# A helical minibinder against PhoP

The binder covered a largely helical surface of PhoP, a transcriptional regulator from Enterobacterales. One target helix offered a strip of leucine, valine, isoleucine and methionine flanked by charged side chains, while neighboring helices and loops added aromatic rings and exposed backbone. The binder, 88 residues long, met this surface with three helices.

Target sequence: MLEAGADDYVTKPFHLEEVIARMQALMRRNSGLASQVITLAPFQIDLSRRELTVSDQPVKLTAFEYTIIETLIRNAGKVVSKDSLMLQLYPDAELRESHTVDVLMGRLRKKLQAEYPTDVITTVRGQGYRFDIRP

Starting binder: SLEEMMRIYKKEHKKLIREIKELMKKVELSKETRNDLEWIAKISTKVVFGPGGISLEDLILIVFLLRQIKELLEKELAAQEAAKAANQ

Predicted complex (target, then binder):
Amino acid sequence: MLEAGADDYVTKPFHLEEVIARMQALMRRNSGLASQVITLAPFQIDLSRRELTVSDQPVKLTAFEYTIIETLIRNAGKVVSKDSLMLQLYPDAELRESHTVDVLMGRLRKKLQAEYPTDVITTVRGQGYRFDIRP
Amino acid sequence: SLEEMMRIYKKEHKKLIREIKELMKKVELSKETRNDLEWIAKISTKVVFGPGGISLEDLILIVFLLRQIKELLEKELAAQEAAKAANQ
């Protein structure tokens, strides 16, 4: 059985940070500044950095939580189904459990409410979730 | 489980790299952007599948960033195709 002993590749932690930084820089360089930032005041997301601010205060999100809020903001005013959110989070149907989105949504709401006390996400029973920011 | 999620997101990484490489054949890209995409494809693969391992959270982040890059390339391809149609 061959091991990778003849292979001189060594993975280091700075390679991870460098690949992430380069992906983010590529997205900034290859798109307009406005297309990398979505603003629905007081909410703002930076797509290349995957960062959310509320009233200019950063909100720390996991990768799943960020993906949910980005999807909701991109579809502001429209109901996003639980199934649609599950497809974005989990590429394989075998890992999809309906309560997982509800748990993540609860965590996301709590983090948003720390910076903006009005609940901006409406649960549309039997259908999904909607982001309710009004200009 | 962790092992199942790792396998699924590693499979998604491979799929995204393949899709990005196919898009690179179709989209007109600057030399700099093409070199960056080639580097990203190569090094992210080594980070994900190399002997040092990767956390699930970091793997998920890489996968979602690759999805954003794919979407960016798809938008650019559509723009280039629309520009060609407008000139006919």
């Amino acid at each position: 059985m061959l091991e990778a002993g003849a292979d001189d590749y060594v993975t280091k932690p700075f390679h991870l940070e460098e690949v992430i930084a380069r992906m983010q820089a590529l997205m900034r360089r290859n798109s307009g500044l406005a297309s990398q930032v979505i603003t629905l005041a007081p909410f703002q997301i930076d797509l290349s950095r995957r960062e959310l601010t509320v009233s200019d205060q950063p909100v720390k999100l996991t990768a799943f939580e960020y993906t949910i809020i980005e999807t909701l903001i991109r579809n502001a005013g429209k109901v996003v189904s639980k199934d649609s959110l599950m497809l974005q989070l989990y590429p394989d149907a075998e890992l999809r459990e309906s309560h997982t989105v509800d748990v993540l949504m609860g965590r996301l709401r709590k983090k948003l409410q720390a910076e903006y006390p009005t609940d901006v996400i409406t649960t549309v029973r039997g259908q999904g979730y909607r982001f309710d920011i009004r200009p | 489980s962790l092992e199942e999620m790792m396998r699924i997101y590693k499979k998604e990484h491979k799929k995204l790299i393949r899709e990005i490489k196919e898009l690179m054949k179709k989209v007109e890209l600057s030399k700099e952007t093409r070199n960056d995409l080639e580097w990203i494809a190569k090094i992210s693969t080594k980070v994900v599948f190399g002997p040092g391992g990767i956390s699930l959270e970091d793997l998920i982040l890489i996968v979602f960033l690759l999805r954003q890059i794919k979407e960016l390339l798809e938008k650019e391809l559509a723009a280039q195709e629309a520009a060609k149609a407008a000139n006919q």

All structures were predicted, and each outcome came from comparing computed interfaces, with nothing measured. Every variant was built on the working design, the best so far, and judged against it. Mutations always refer to the binder.

## 1. E32->Y

E32->Y came out behind in the prediction. On binder helix 2, E32 had formed a salt bridge with target R29, which neutral tyrosine cannot reproduce. The variant could not be placed reliably, so the lost charge pair was only a plausible explanation.

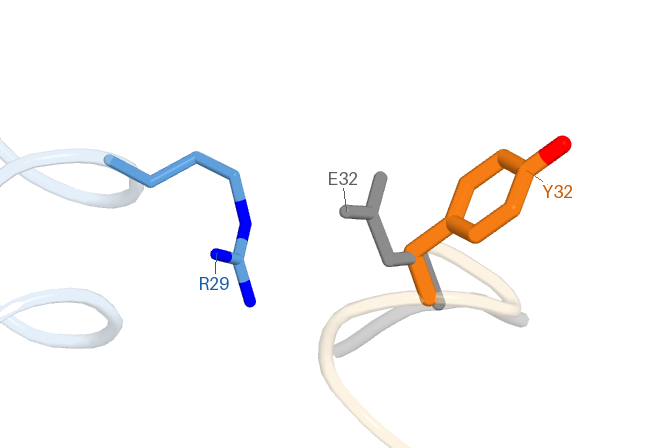
E32->Y near target R29, with the variant laid onto the earlier design's pose, the old side chain gray, the new one orange and target residues blue. The close-ups each come from a single predicted structure, whose polar contacts are dashed; the discussion ignores those that don't recur across predictions.

## 2. D58->W

With D58->W, the design fell behind in the prediction. The short aspartate on helix 3 had rested against target L16. A bulky indole may have crowded that site, although the variant's binding position was too uncertain to tell.

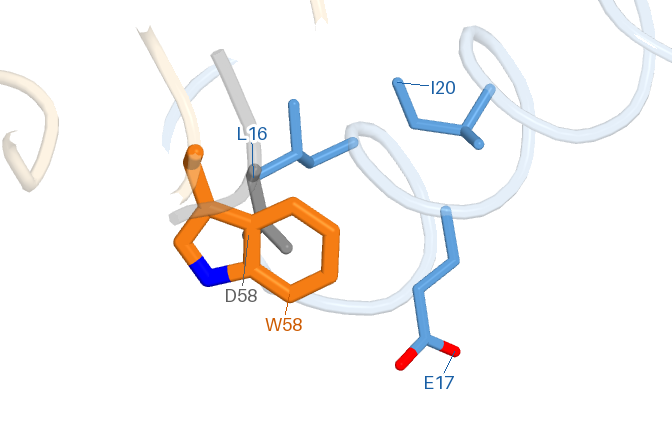
D58->W with target L16, E17 and I20.

## 3. E4->L + L66->Y

E4->L + L66->Y came out ahead in the prediction and became the working design. On helix 1, E4 had only grazed target L95, whereas leucine settled against it, a natural pairing of nonpolar side chains. On helix 3, Y66 kept the old leucine's contact with target M23. Binder I43 also gained target V19, and binder I69 reached target L26. Broader hydrophobic contact probably helped, but neither mutation could be credited alone.

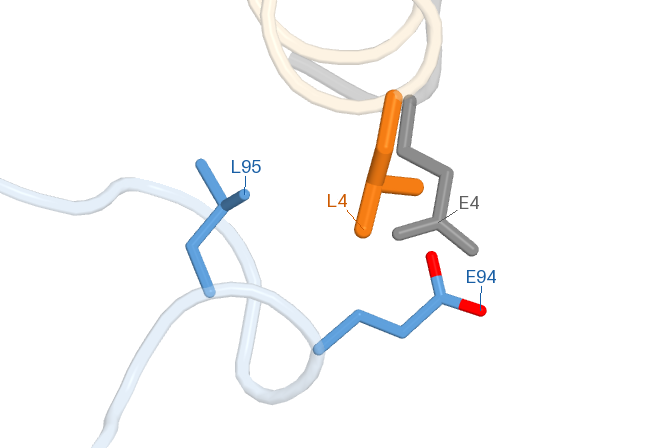
E4->L with target E94 and L95.

## 4. I43->E + Q68->M

The prediction put I43->E + Q68->M far behind. I43, on helix 2, had lain against target V19. Q68, on helix 3, had touched target M27 and R50, hydrogen bonding to R50 and the backbone of target L47. Neither replacement kept a stable contact. A charge at a nonpolar site and the loss of the bonding amide could both have contributed.

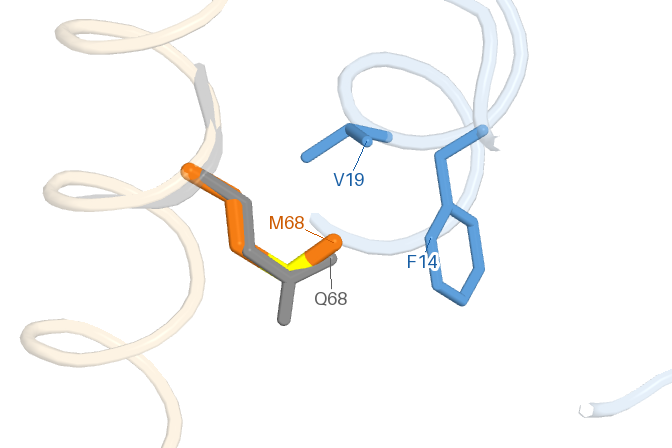
Q68->M with target F14 and V19, the old binder laid onto the new pose.

## 5. L61->S

L61->S moved ahead in the prediction and was carried forward alongside L4 and Y66. Leucine on helix 3 had contacted target I20, while serine merely brushed target A63. The contacts did not explain the gain, though a smaller side chain may have let the helix sit more comfortably.

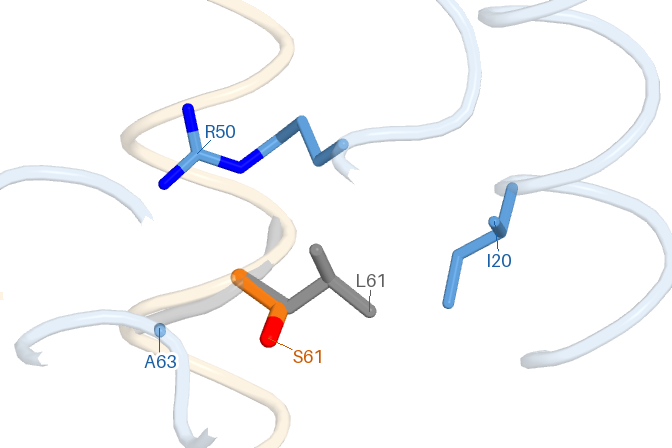
L61->S with target I20, R50 and A63.

## 6. E32->S + I60->E

E32->S + I60->E finished far behind in the prediction, with no dependable placement on the target. The working design had paired E32 with target R29 and set I60, on helix 3, against target A63 and F64. The variant removed one charge from its partner and put another at a hydrophobic site, and either might have been costly.

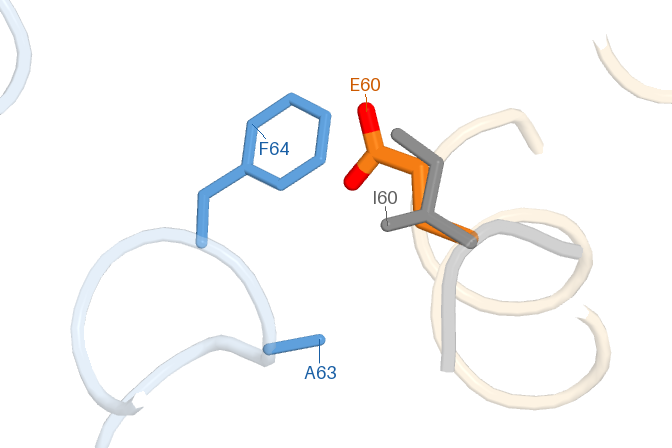
I60->E with target A63 and F64.

## 7. E57->Y

E57->Y left the design far behind in the prediction. E57, on helix 3, had touched target T62 and hydrogen bonded to the backbone of target A63. Tyrosine leaned on A63 without that bond. Although binder L65 gained target M27, binder F64 lost target A63, F64 and L89, suggesting that the glutamate had helped position the helix.

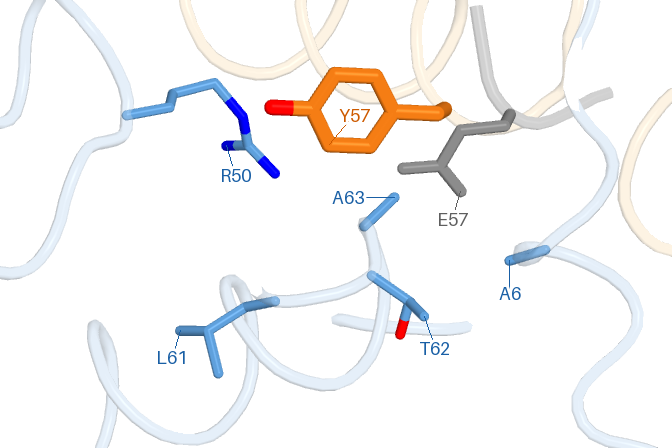
E57->Y with target A6, R50, L61, T62 and A63.

## 8. F64->N + Q68->M

The pair F64->N + Q68->M came out far behind in the prediction. Binder F64, on helix 3, had nestled among target R50, A63, F64 and L89; asparagine replaced this with a hydrogen bond to target T67. M68 touched target M27 and L47 but lacked glutamine's hydrogen bonds. New polar contacts elsewhere, including a salt bridge from binder K11 to target D92, apparently could not offset the combined losses.

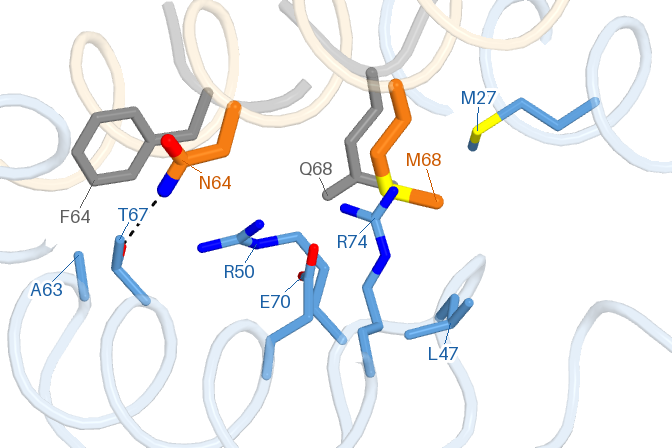
F64->N + Q68->M with target M27, L47, R50, A63, T67, E70 and R74.

## 9. Q68->L

On its own, Q68->L fell far behind in the prediction. Leucine contacted target M27 and L47 but could not hydrogen bond to the L47 backbone or R50. Binder F64 again lost target A63, F64 and L89, while binder E71 gained a salt bridge to target R74. This single mutation suggested that nonpolar contact was a poor substitute for the amide.

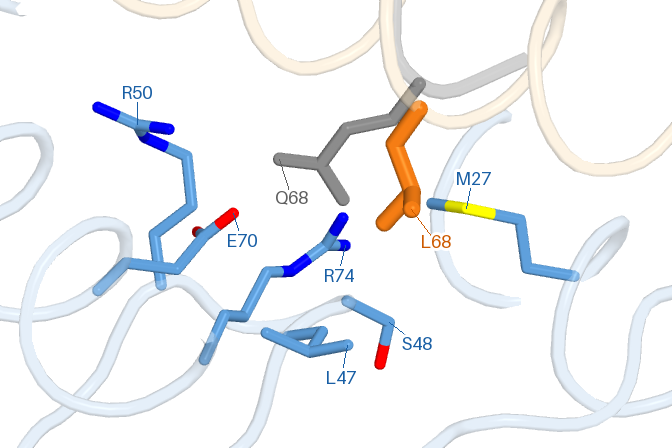
Q68->L with target M27, L47, S48, R50, E70 and R74.

## 10. M5->W

For M5->W, the prediction placed the variant far behind. Flexible methionine on helix 1 had touched target F64, Y90 and L95, but tryptophan retained only Y90. Binder L4 also lost target L95, and binder I8 lost target D92, as though the rigid ring had pushed the helix away.

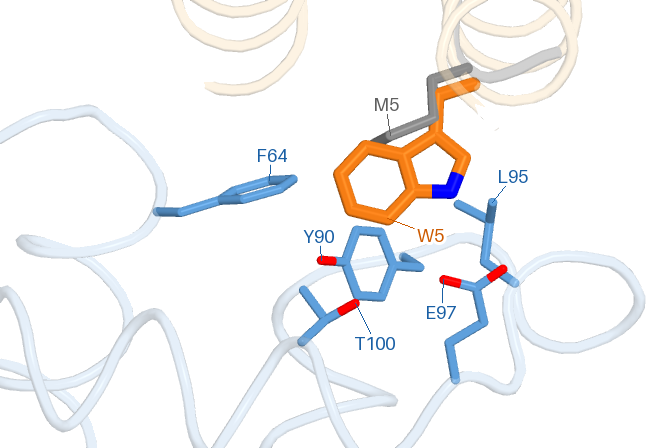
M5->W with target F64, Y90, L95, E97 and T100.

## 11. E57->R

E57->R also landed far behind in the prediction. Arginine found no lasting partner in place of target T62 and A63. Binder F64 lost target A63 and F64, and binder Q68 lost its bond to target R50. As with tyrosine, the likely problem was removing a carboxylate well placed to accept a backbone hydrogen bond.

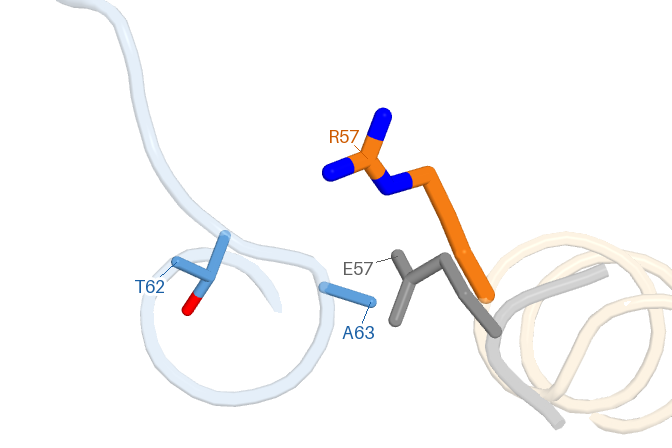
E57->R with target T62 and A63.

## 12. R67->E

The charge reversal R67->E came out far behind in the prediction. Arginine on helix 3 had hydrogen bonded to the backbone of target Q88, presumably donating to its carbonyl. Glutamate cannot play that role and held no consistent contact. Binder F64 once more lost target A63, F64 and L89.

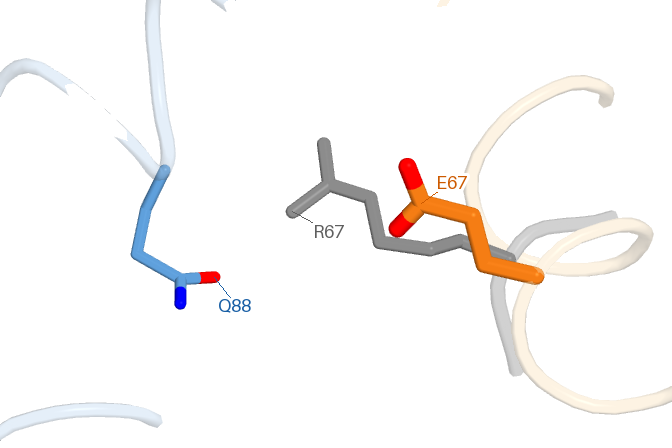
R67->E with target Q88.

## 13. D58->H

D58->H trailed the working design in the prediction. Histidine preserved the contact with target L16, but binder I62 lost L16 and binder F64 lost target L89. Like tryptophan, the ring may have fitted less well than aspartate.

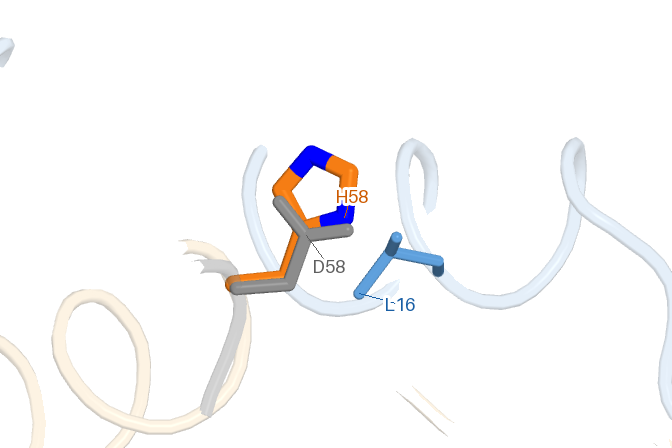
D58->H with target L16.

## 14. K46->I + Q68->F

Together, K46->I + Q68->F ended far behind in the prediction. Position 46, on helix 2, made no persistent target contact before or after. F68 touched target M27, Q36 and L47 but gave up glutamine's hydrogen bonds, and binder F64 lost the same partners as with Q68->L. That resemblance pointed to position 68 without clearing K46->I.

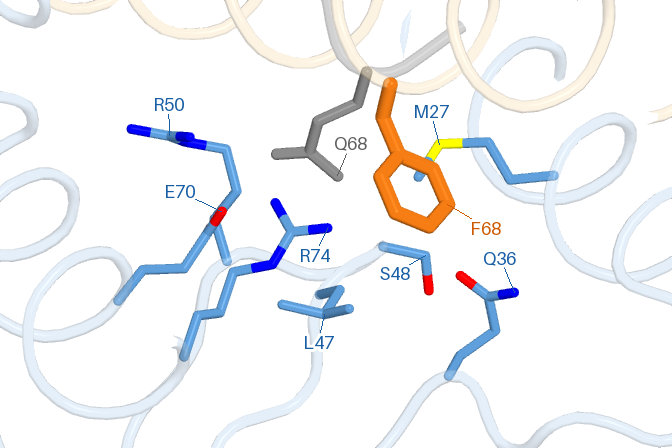
Q68->F with target M27, Q36, L47, S48, R50, E70 and R74.

## 15. L4->I + W39->Y

L4->I + W39->Y came out behind in the prediction. L4 had contacted target E94 and L95, while isoleucine scarcely reached L95. On helix 2, W39 had spanned target E18, V19 and R22. Tyrosine kept R22 and hydrogen bonded to E18 but lost V19, which binder S44 now touched. Reduced nonpolar coverage at either site could have been responsible.

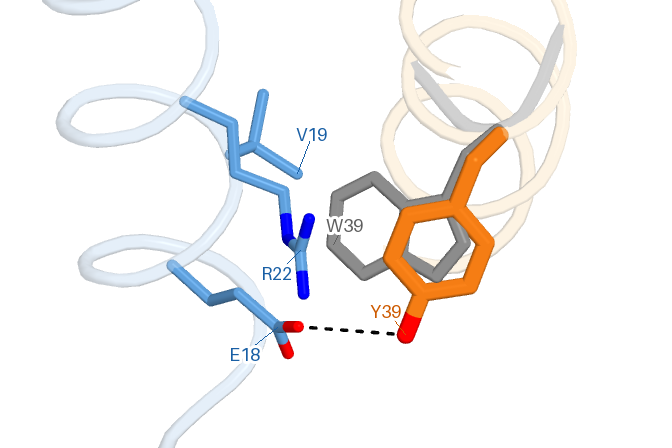
W39->Y with target E18, V19 and R22.

## 16. L4->F + D58->S

The prediction ranked L4->F + D58->S behind. Phenylalanine kept target L95 but lost E94, serine still touched target L16, and binder Q68 no longer lay against target R50. The mutations' effects could not be separated, but shrinking position 58 brought no gain in this combination.

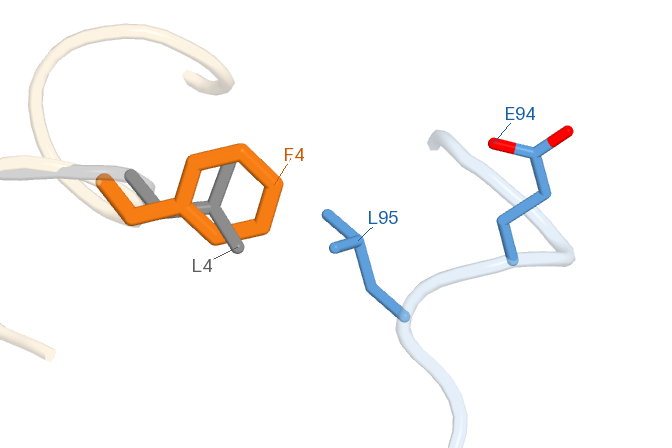
L4->F with target E94 and L95.

## What this target wants from a binder

The best design carried E4->L + L61->S + L66->Y. It came out far ahead of the start in the prediction, with a confidently modelled interface.

Final binder: SLELMMRIYKKEHKKLIREIKELMKKVELSKETRNDLEWIAKISTKVVFGPGGISLEDLISIVFLYRQIKELLEKELAAQEAAKAANQ

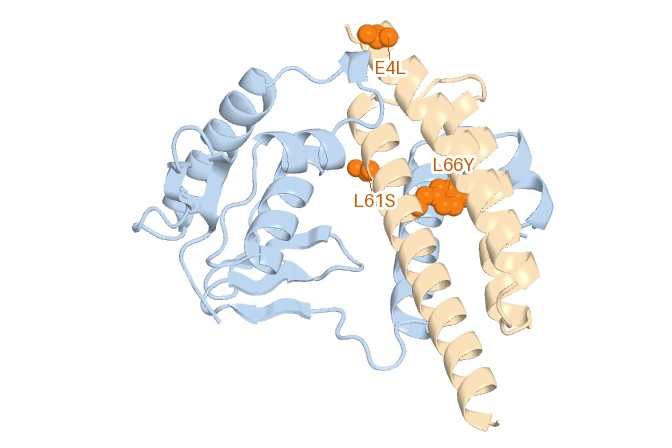
The whole final complex, with the target pale blue, the binder pale orange and side chains that differ from the start as orange spheres.

The predictions favored nonpolar contact across all three binder helices. On helix 1, leucine at 4 and flexible methionine at 5 met target L95. On helix 2, W39 and I43 covered target V19. On helix 3, I60 and F64 engaged target A63 and F64, while L65, Y66 and I69 gathered around target M23. Apart from M5, these preferences rested on paired mutations or contacts alone. Position 61 did better with small, polar serine than with leucine.

The predictions also favored specific polar partners: glutamate at binder 57 for the target A63 backbone, arginine at 67 for the target Q88 backbone, and glutamine at 68 for target R50 and the L47 backbone. Replacing any of these was very costly and usually loosened the contacts of binder F64 as well. Less certainly, an acid at binder 32 suited target R29.

The changes to avoid, by prediction, were swapping those polar residues for hydrophobic or oppositely charged ones, putting rings in place of binder M5 or D58 and, more tentatively, adding acids at the nonpolar positions 43 and 60.